The binder covered a mostly helical surface of a bacterial RelE/ParE family toxin from a type II toxin-antitoxin system, where charged and polar side chains lay among hydrophobic ones. All structures and binding changes here were computed; none was measured.

Target: MPLLPIEFLPDAIAEAREAHQWYAQRSESAAERFMDELDVAIEAIQRSPERMAAYLHGTQRYLLKRFPYVIVFRVTGELIQVIAVAHGRQRPGYWQRRAK

Starting antibody Fv: VH: QVQLVQSGAEVKKPGSSVKVSCKASGGSLKHSVVGWVRQAPGQGLEWVGSVAIRSGTTNYARKFQGRVTITADKSSNIAYMELTSLRFEDTAVYYCARGYAYGILLELSGVEPALDVWGQGTTVTVSS VL: QSALTQPPSASGSPGQSVTISCTGTYNDVGDLDYVSWYQQHAGKVPKLMIFEVNKRPSGVPDRFSGSKSGNTASLTVSGLQAEDEADYYCSSSIISVKERVFGGGTKLTVL

This is the structural model for those sequences.
């Protein structure tokens, strides 16, 4: 089956960048591992988006294994849209207006 | 810490080509961009182009479009810049530099990153 | 010419502050959210001093600071020291064409 295209909302890109910069300031190896896990998450979501857990407000989620981040996304027809790269300490659903 | 080591100085004739290598040690370039910047004698810095190591995606300054090819071998942590149809005004020091960015985020955002680690430079002299 | 304009020279005495400007010539660079500054001593490779307008890499002294207003970015060197004598280049990503540009450079002289 062909993979659906995936896009990140601008706010989700910014969140991923901020997370990476936070780790890079403390440990270059941690920053590299964060990006490795993000790559794995994107590949997993694209391969089998329907298998990912349901989440708030009609979205789905992917939890990173070694980092306290959640990839929040939705499938809109022929497109996977990443709405947030959310830190576990953020208020659940703070990204709700992005999901409309 | 990542260090970039470039290939040695080159003396070339007009109309020929040069290929400069840039090898990283002390860390991976997997999620990095490698940028290429040149500096002609007595002149300022000029961006030539870049490659995102993971994907091989390239961006070139319009001035060099059609004459430059930037490639990467991510398994060996090496990037290359090849410049063809050399002219006297291509005489310069050519630097590679690591982008302070993340491969997939570069492709999603379109941002060329700031250059935080620089190679020692490769002098290319074009003379007859 | 370059989309970023810098004064060709600047000077100050030890202990003073000097500000170097970098002005965009296109709407794309008016954002300047990704401006970076590079220091280059004579005969040396460039060194990143500031990225993303006002962020300092580890190891850069806090007397180097960056800011922006409108389509102009600024590098301020406070507590000027003899070792600050160098060429300084601003640079920005131009997102619309996926390029990077450098300003023409500013020679900073410490008197």
């Amino acid at each position: 089956m062909p993979l659906l295209p995936i896009e990140f909302l601008p706010d989700a890109i910014a969140e991923a960048r901020e997370a990476h910069q936070w780790y890079a300031q403390r440990s270059e190896s941690a920053a590299e591992r964060f990006m490795d896990e993000l790559d794995v998450a994107i590949e997993a979501i694209q391969r089998s988006p329907e298998r990912m857990a349901a989440y708030l407000h009609g979205t789905q989620r992917y939890l990173l294994k070694r980092f306290p981040y959640v990839i929040v996304f939705r499938v809109t027809g022929e497109l996977i849209q990443v709405i947030a790269v959310a830190h576990g300490r953020q208020r659940p659903g703070y990204w709700q207006r992005r999901a409309k | 810490q990542v260090q970039l080591v470039q290939s040695g100085a080159e003396v070339k004739k007009p109309g020929s080509s040069v290929k400069v290598s840039c090898k990283a040690s002390g860390g991976s370039l997997k999620h990095s961009v490698v940028g290429w910047v040149r500096q002609a004698p007595g002149q300022g810095l000029e961006w030539v182009g870049s490659v995102a190591i993971r994907s091989g995606t390239t961006n070139y300054a319009r001035k060099f479009q059609g004459r430059v090819t930037i490639t990467a071998d991510k398994s060996s942590n090496i990037a290359y810049m090849e410049l063809t149809s050399l002219r006297f005004e291509d005489t310069a020091v050519y630097y590679c530099a690591r982008g302070y960015a993340y491969g997939i985020l570069l492709e999603l955002s379109g941002v060329e990153p700031a250059l935080d680690v620089w190679g020692q430079g490769t002098t290319v002299t074009v003379s007859s | 010419q370059s989309a970023l304009t810098q004064p060709p020279s600047a000077s100050g005495s030890p202990g003073q502050s000097v500000t170097i400007s970098c002005t965009g010539t296109y709407n794309d660079v008016g954002d300047l959210d990704y401006v970076s500054w590079y220091q280059q001593h004579a005969g040396k490779v460039p060194k990143l001093m500031i990225f993303e307008v006002n962020k300092r890499p580890s190891g850069v002294p806090d007397r180097f600071s960056g800011s922006k207003s409108g389509n102009t970015a600024s590098l301020t060197v406070s507590g000027l020291q003899a070792e600050d004598e160098a060429d300084y280049y601003c640079s920005s990503s131009i997102i619309s064409v996926k390029e990077r540009v450098f300003g023409g450079g500013t020679k900073l002289t410490v008197l």

Numbering runs sequentially along each chain. Binder residues are marked heavy or light, and the baseline means the best design at that point.

## Candidate 1

Following heavy p.Tyr100Asp and light p.Tyr34His, the binder was predicted to bind about as tightly as the baseline. Heavy Tyr100 in CDR-H3 had grazed target Gln21 and Ala24, and Asp merely brushed target His20. Light Tyr34 in CDR-L1 had hydrogen-bonded to target Arg17, which His did not. New contacts from heavy Ala101 and Tyr102 may have compensated.

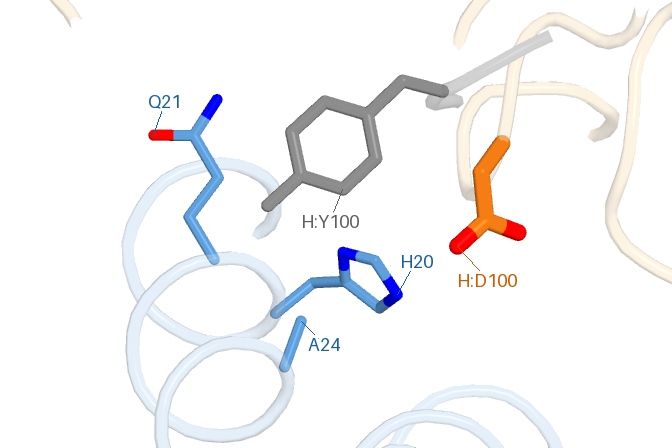
Heavy p.Tyr100Asp near target His20, Gln21 and Ala24, with the old side chain gray, the new one orange and target residues blue. These views use one predicted model apiece and draw its polar contacts as dashes; only those that persist from model to model count as bonds in the text.

## Candidate 2

The affinity prediction for heavy p.Arg54Val was a decline from the baseline. This CDR-H2 arginine had formed a salt bridge with target Asp39, which a short, uncharged valine cannot do. That loss was a plausible cause, although the variant could not be placed reliably on the target.

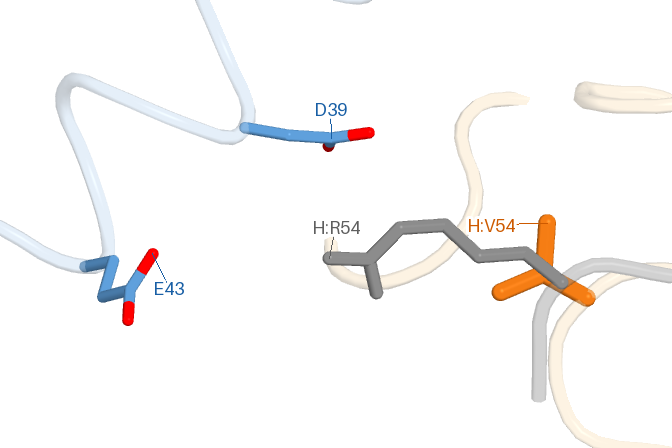
Heavy p.Arg54Val with target Asp39 and Glu43.

## Candidate 3

With heavy p.Ser28Thr and light p.Leu32Phe, modelled binding held steady. In CDR-H1, Thr rested against target Glu32, which Ser had only skimmed. Neither Leu nor Phe at light 32 kept hold of the target.

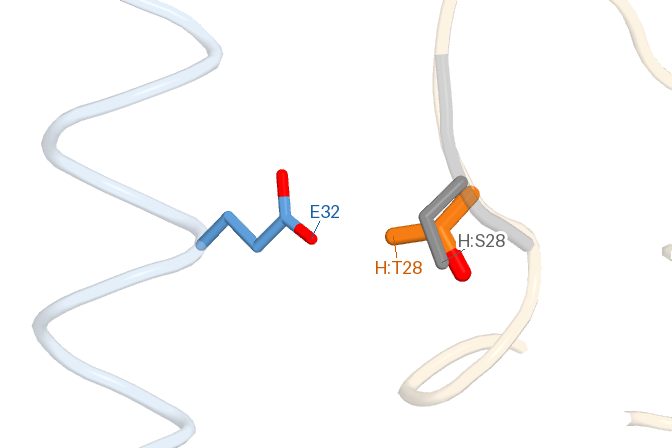
Heavy p.Ser28Thr beside target Glu32.

## Candidate 4

With heavy p.Arg54Lys and light p.Tyr34Glu in place, the binder appeared to match the baseline in predicted binding. Lys preserved the salt bridge to target Asp39, suggesting that positive charge mattered more than arginine's shape. Light Glu34 gave up the tyrosine's contact with target Arg17 and formed no lasting salt bridge, despite its complementary charge.

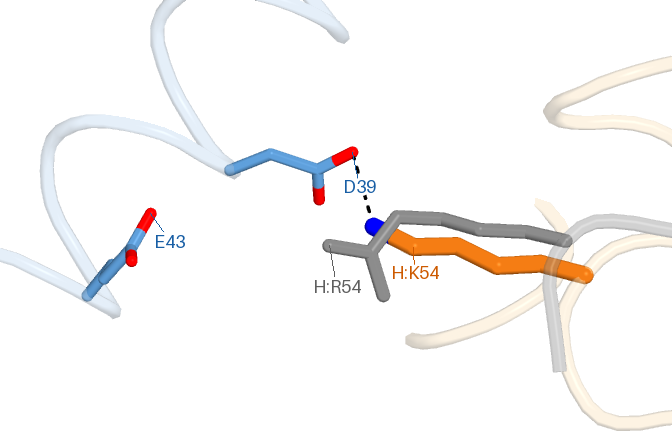
Heavy p.Arg54Lys with target Asp39 and Glu43.

## Candidate 5

Heavy p.Leu105Gly in CDR-H3 had a roughly neutral influence on computed binding. Leu had lain against target Ile13, Ala16 and Arg17, whereas Gly only brushed target Ile6, Phe8 and Ile42. The binder shifted, losing the salt bridge from heavy Arg98 to target Glu28 but bringing heavy Tyr100 onto target His20 and heavy Ile104 onto target Asp39. That rearrangement may have offset the missing side chain.

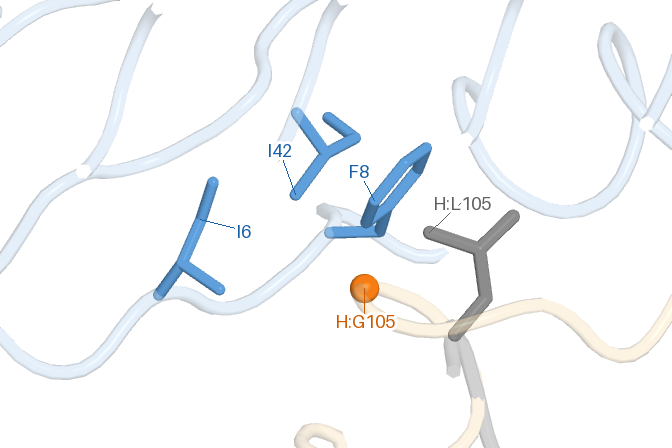
Heavy p.Leu105Gly with target Ile6, Phe8 and Ile42, the old binder superimposed on the new placement.

## Candidate 6

Following heavy p.Tyr100Phe and light p.Tyr34Ser, the binder was expected to bind more tightly, and it became the baseline. Where heavy Tyr100 had hardly engaged, Phe settled against target His20, Ala24, Glu28 and Ala31, with a backbone hydrogen bond to His20. Losing the hydroxyl may have let the ring sit closer to the small alanines. Light Ser34 dropped the contact with target Arg17. Neither swap was tested alone, so the credit could not be divided.

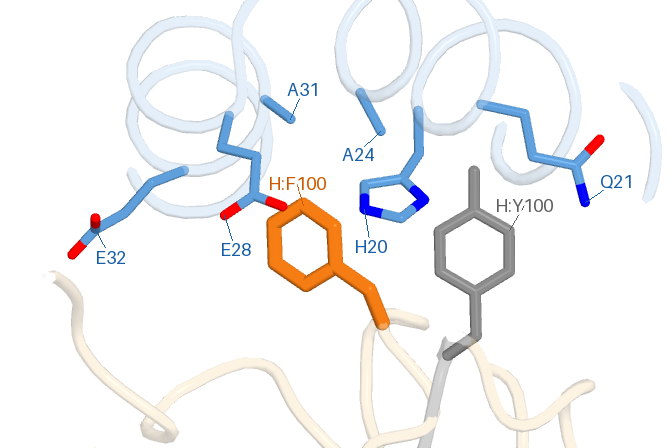
Heavy p.Tyr100Phe among target His20, Ala24, Glu28 and Ala31.

## Candidate 7

For light p.Phe51Asp, predicted affinity fell below the baseline. This framework phenylalanine had leaned on target Gln21, and the smaller, charged Asp found no stable partner. The salt bridge from heavy Arg98 to target Glu28 also disappeared, and new hydrogen bonds from heavy His31 and Tyr102 apparently did not make up the difference.

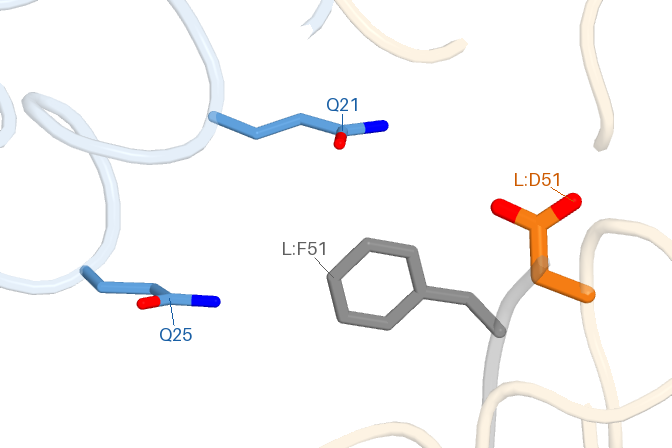
Light p.Phe51Asp near target Gln21 and Gln25.

## Candidate 8

When heavy p.Lys30Thr and heavy p.Leu105Ala were tried, modelled binding dropped sharply. Lys30 in CDR-H1 had formed salt bridges with target Glu32 and Asp36, while Leu105 had covered target Ala16 and Arg17. The swaps removed both a complementary charge and hydrophobic bulk, but no trustworthy complex emerged to show which mattered more.

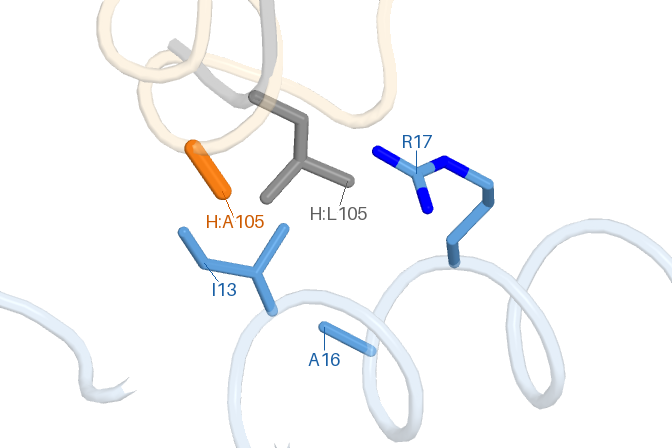
Heavy p.Leu105Ala with target Ile13, Ala16 and Arg17, the variant superimposed on the earlier design's placement.

## Candidate 9

Carrying heavy p.Arg54Ser and heavy p.Phe100His, the binder was predicted to underperform the baseline. Ser lost the salt bridge to target Asp39. His, smaller and more polar than Phe, only grazed target His20 and left the alanines. Either loss could have contributed.

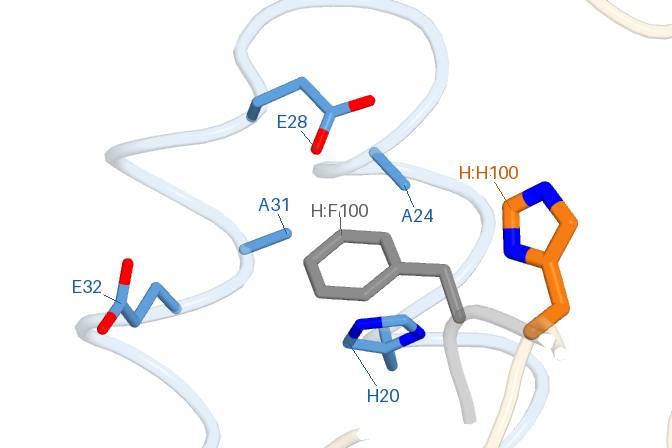
Heavy p.Phe100His near target His20, Ala24, Glu28 and Ala31.

## Candidate 10

Heavy p.Phe100Tyr with heavy p.Tyr102Lys strongly disfavored computed binding. The first swap returned a hydroxyl to the ring lying on target Ala24 and Ala31. The second removed a CDR-H3 tyrosine that had rested on target Met35 and hydrogen-bonded to target Asp39. Lys might pair with an aspartate but offers no flat ring for a methionine. With the variant's placement uncertain, these explanations remained tentative.

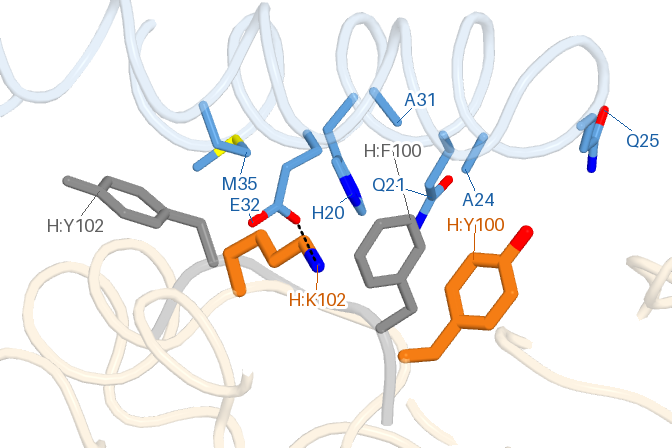
Heavy p.Phe100Tyr and p.Tyr102Lys with target His20, Ala24, Ala31 and Met35.

## Candidate 11

Following heavy p.Ser28Tyr, the binder was expected to bind less tightly than the baseline. Ser had sat just within reach of target Glu32. Since Thr had fitted there, the ring may have been too bulky, though no dependable structure supported this.

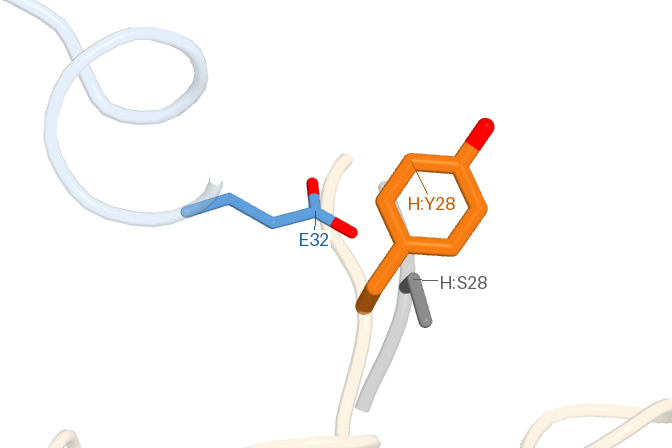
Heavy p.Ser28Tyr beside target Glu32.

## Candidate 12

The affinity prediction for heavy p.Ala101Gly was an improvement, making this the baseline. Ala had skimmed target His20, and Gly only lightly touched target His20 and Met35. The gains lay elsewhere: heavy His31 hydrogen-bonded to target Asp39 and heavy Phe100 met target Gln21, although heavy Lys30 stopped resting on target Glu32. Glycine's backbone freedom perhaps helped CDR-H3 settle.

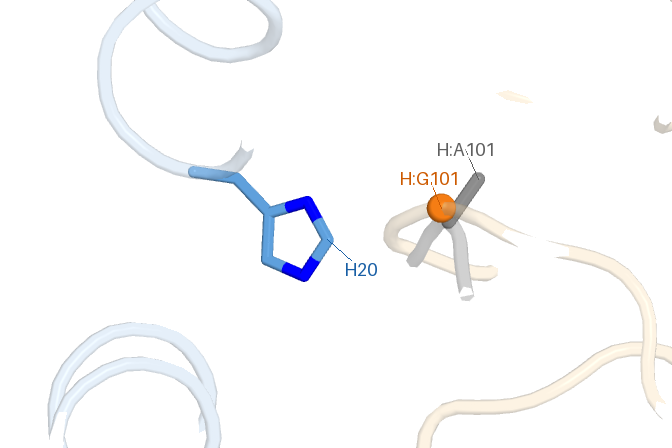
Heavy p.Ala101Gly beside target His20.

## Candidate 13

With heavy p.Ser28Thr and heavy p.Gly103Asp, modelled binding rose, and both swaps entered the baseline. Thr again lay against target Glu32, which also gained a hydrogen bond from heavy His31, while light Phe51 met target Gln21. Neither Gly nor Asp at heavy 103 made steady target contact. Thr28 had brought no evident gain in candidate 3, so the contacts did not establish which swap helped.

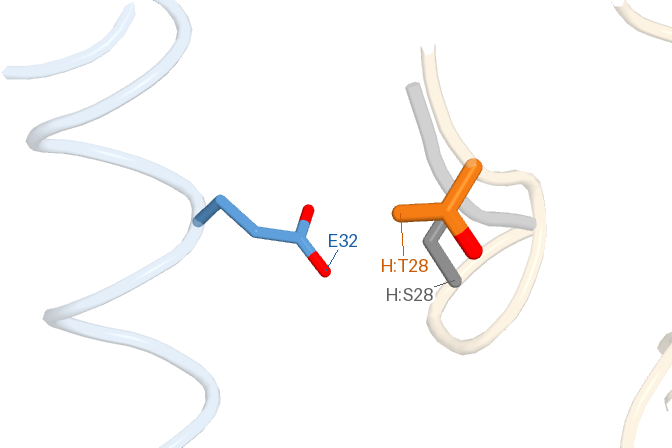
Heavy p.Ser28Thr next to target Glu32.

## Candidate 14

With heavy p.Leu105Gly in place, the binder fell far short of the baseline in predicted binding. Leu had spanned target Phe8, Ala16 and Arg17, while Gly scarcely reached target Ile13. Heavy Ile104 traded target Ile42 for Phe8, and heavy His31 lost its hydrogen bond to target Glu32. The same swap had been neutral in candidate 5, so its cost seemed to depend on the surrounding design.

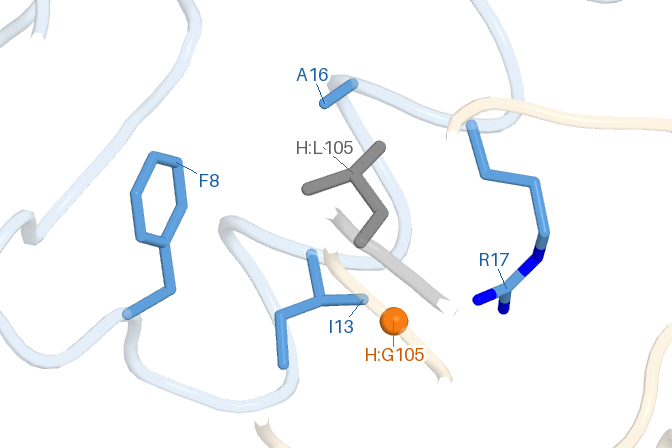
Heavy p.Leu105Gly with target Phe8, Ile13, Ala16 and Arg17.

## Candidate 15

Heavy p.Tyr102Phe disfavored computed binding. Phe stayed against target Met35, Leu38 and Asp39, but the tyrosine's hydrogen bonds to Asp39, including its backbone, were gone. With the packing preserved, the hydroxyl was the likely difference.

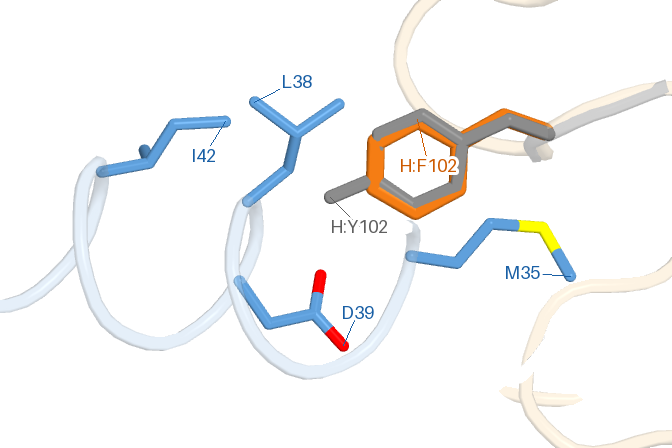
Heavy p.Tyr102Phe with target Met35, Leu38, Asp39 and Ile42.

## What the predictions favored

Candidate 13 was the best overall, with a confidently modelled interface and far better predicted binding than the start. It carried heavy p.Ser28Thr, p.Tyr100Phe, p.Ala101Gly and p.Gly103Asp, plus light p.Tyr34Ser.

Final design: VH: QVQLVQSGAEVKKPGSSVKVSCKASGGTLKHSVVGWVRQAPGQGLEWVGSVAIRSGTTNYARKFQGRVTITADKSSNIAYMELTSLRFEDTAVYYCARGFGYDILLELSGVEPALDVWGQGTTVTVSS VL: QSALTQPPSASGSPGQSVTISCTGTYNDVGDLDSVSWYQQHAGKVPKLMIFEVNKRPSGVPDRFSGSKSGNTASLTVSGLQAEDEADYYCSSSIISVKERVFGGGTKLTVL

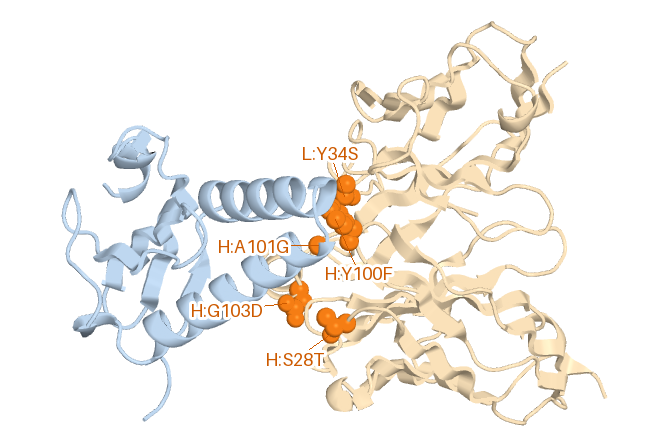
The final complex, with the target pale blue, the binder pale orange and side chains differing from the start as orange spheres.

The predictions favored positive charges facing the target's acidic residues: heavy Arg98 at Glu28, heavy Lys30 at Asp36, and Arg or Lys at heavy 54 for Asp39. Heavy His31 added hydrogen bonds to the same acidic stretch, and light Glu52 paired with target Arg17.

Among the rings, the favored choices were Phe at heavy 100 over target His20 and Ala24, Tyr at heavy 102 to cover target Met35 and hydrogen-bond to target Asp39, and Phe at light 51 against target Gln21. Aliphatic heavy Ile104, Leu105 and Leu108 covered the patch around target Phe8, Ala16 and Ile42. Small residues suited heavy 28 and 101, while light Tyr34 seemed dispensable.

The predictions argued against removing the charge at heavy 54, putting a bulky ring at heavy 28 or Asp at light 51, dropping the hydroxyl at heavy 102, and stripping heavy Leu105 from the refined interface.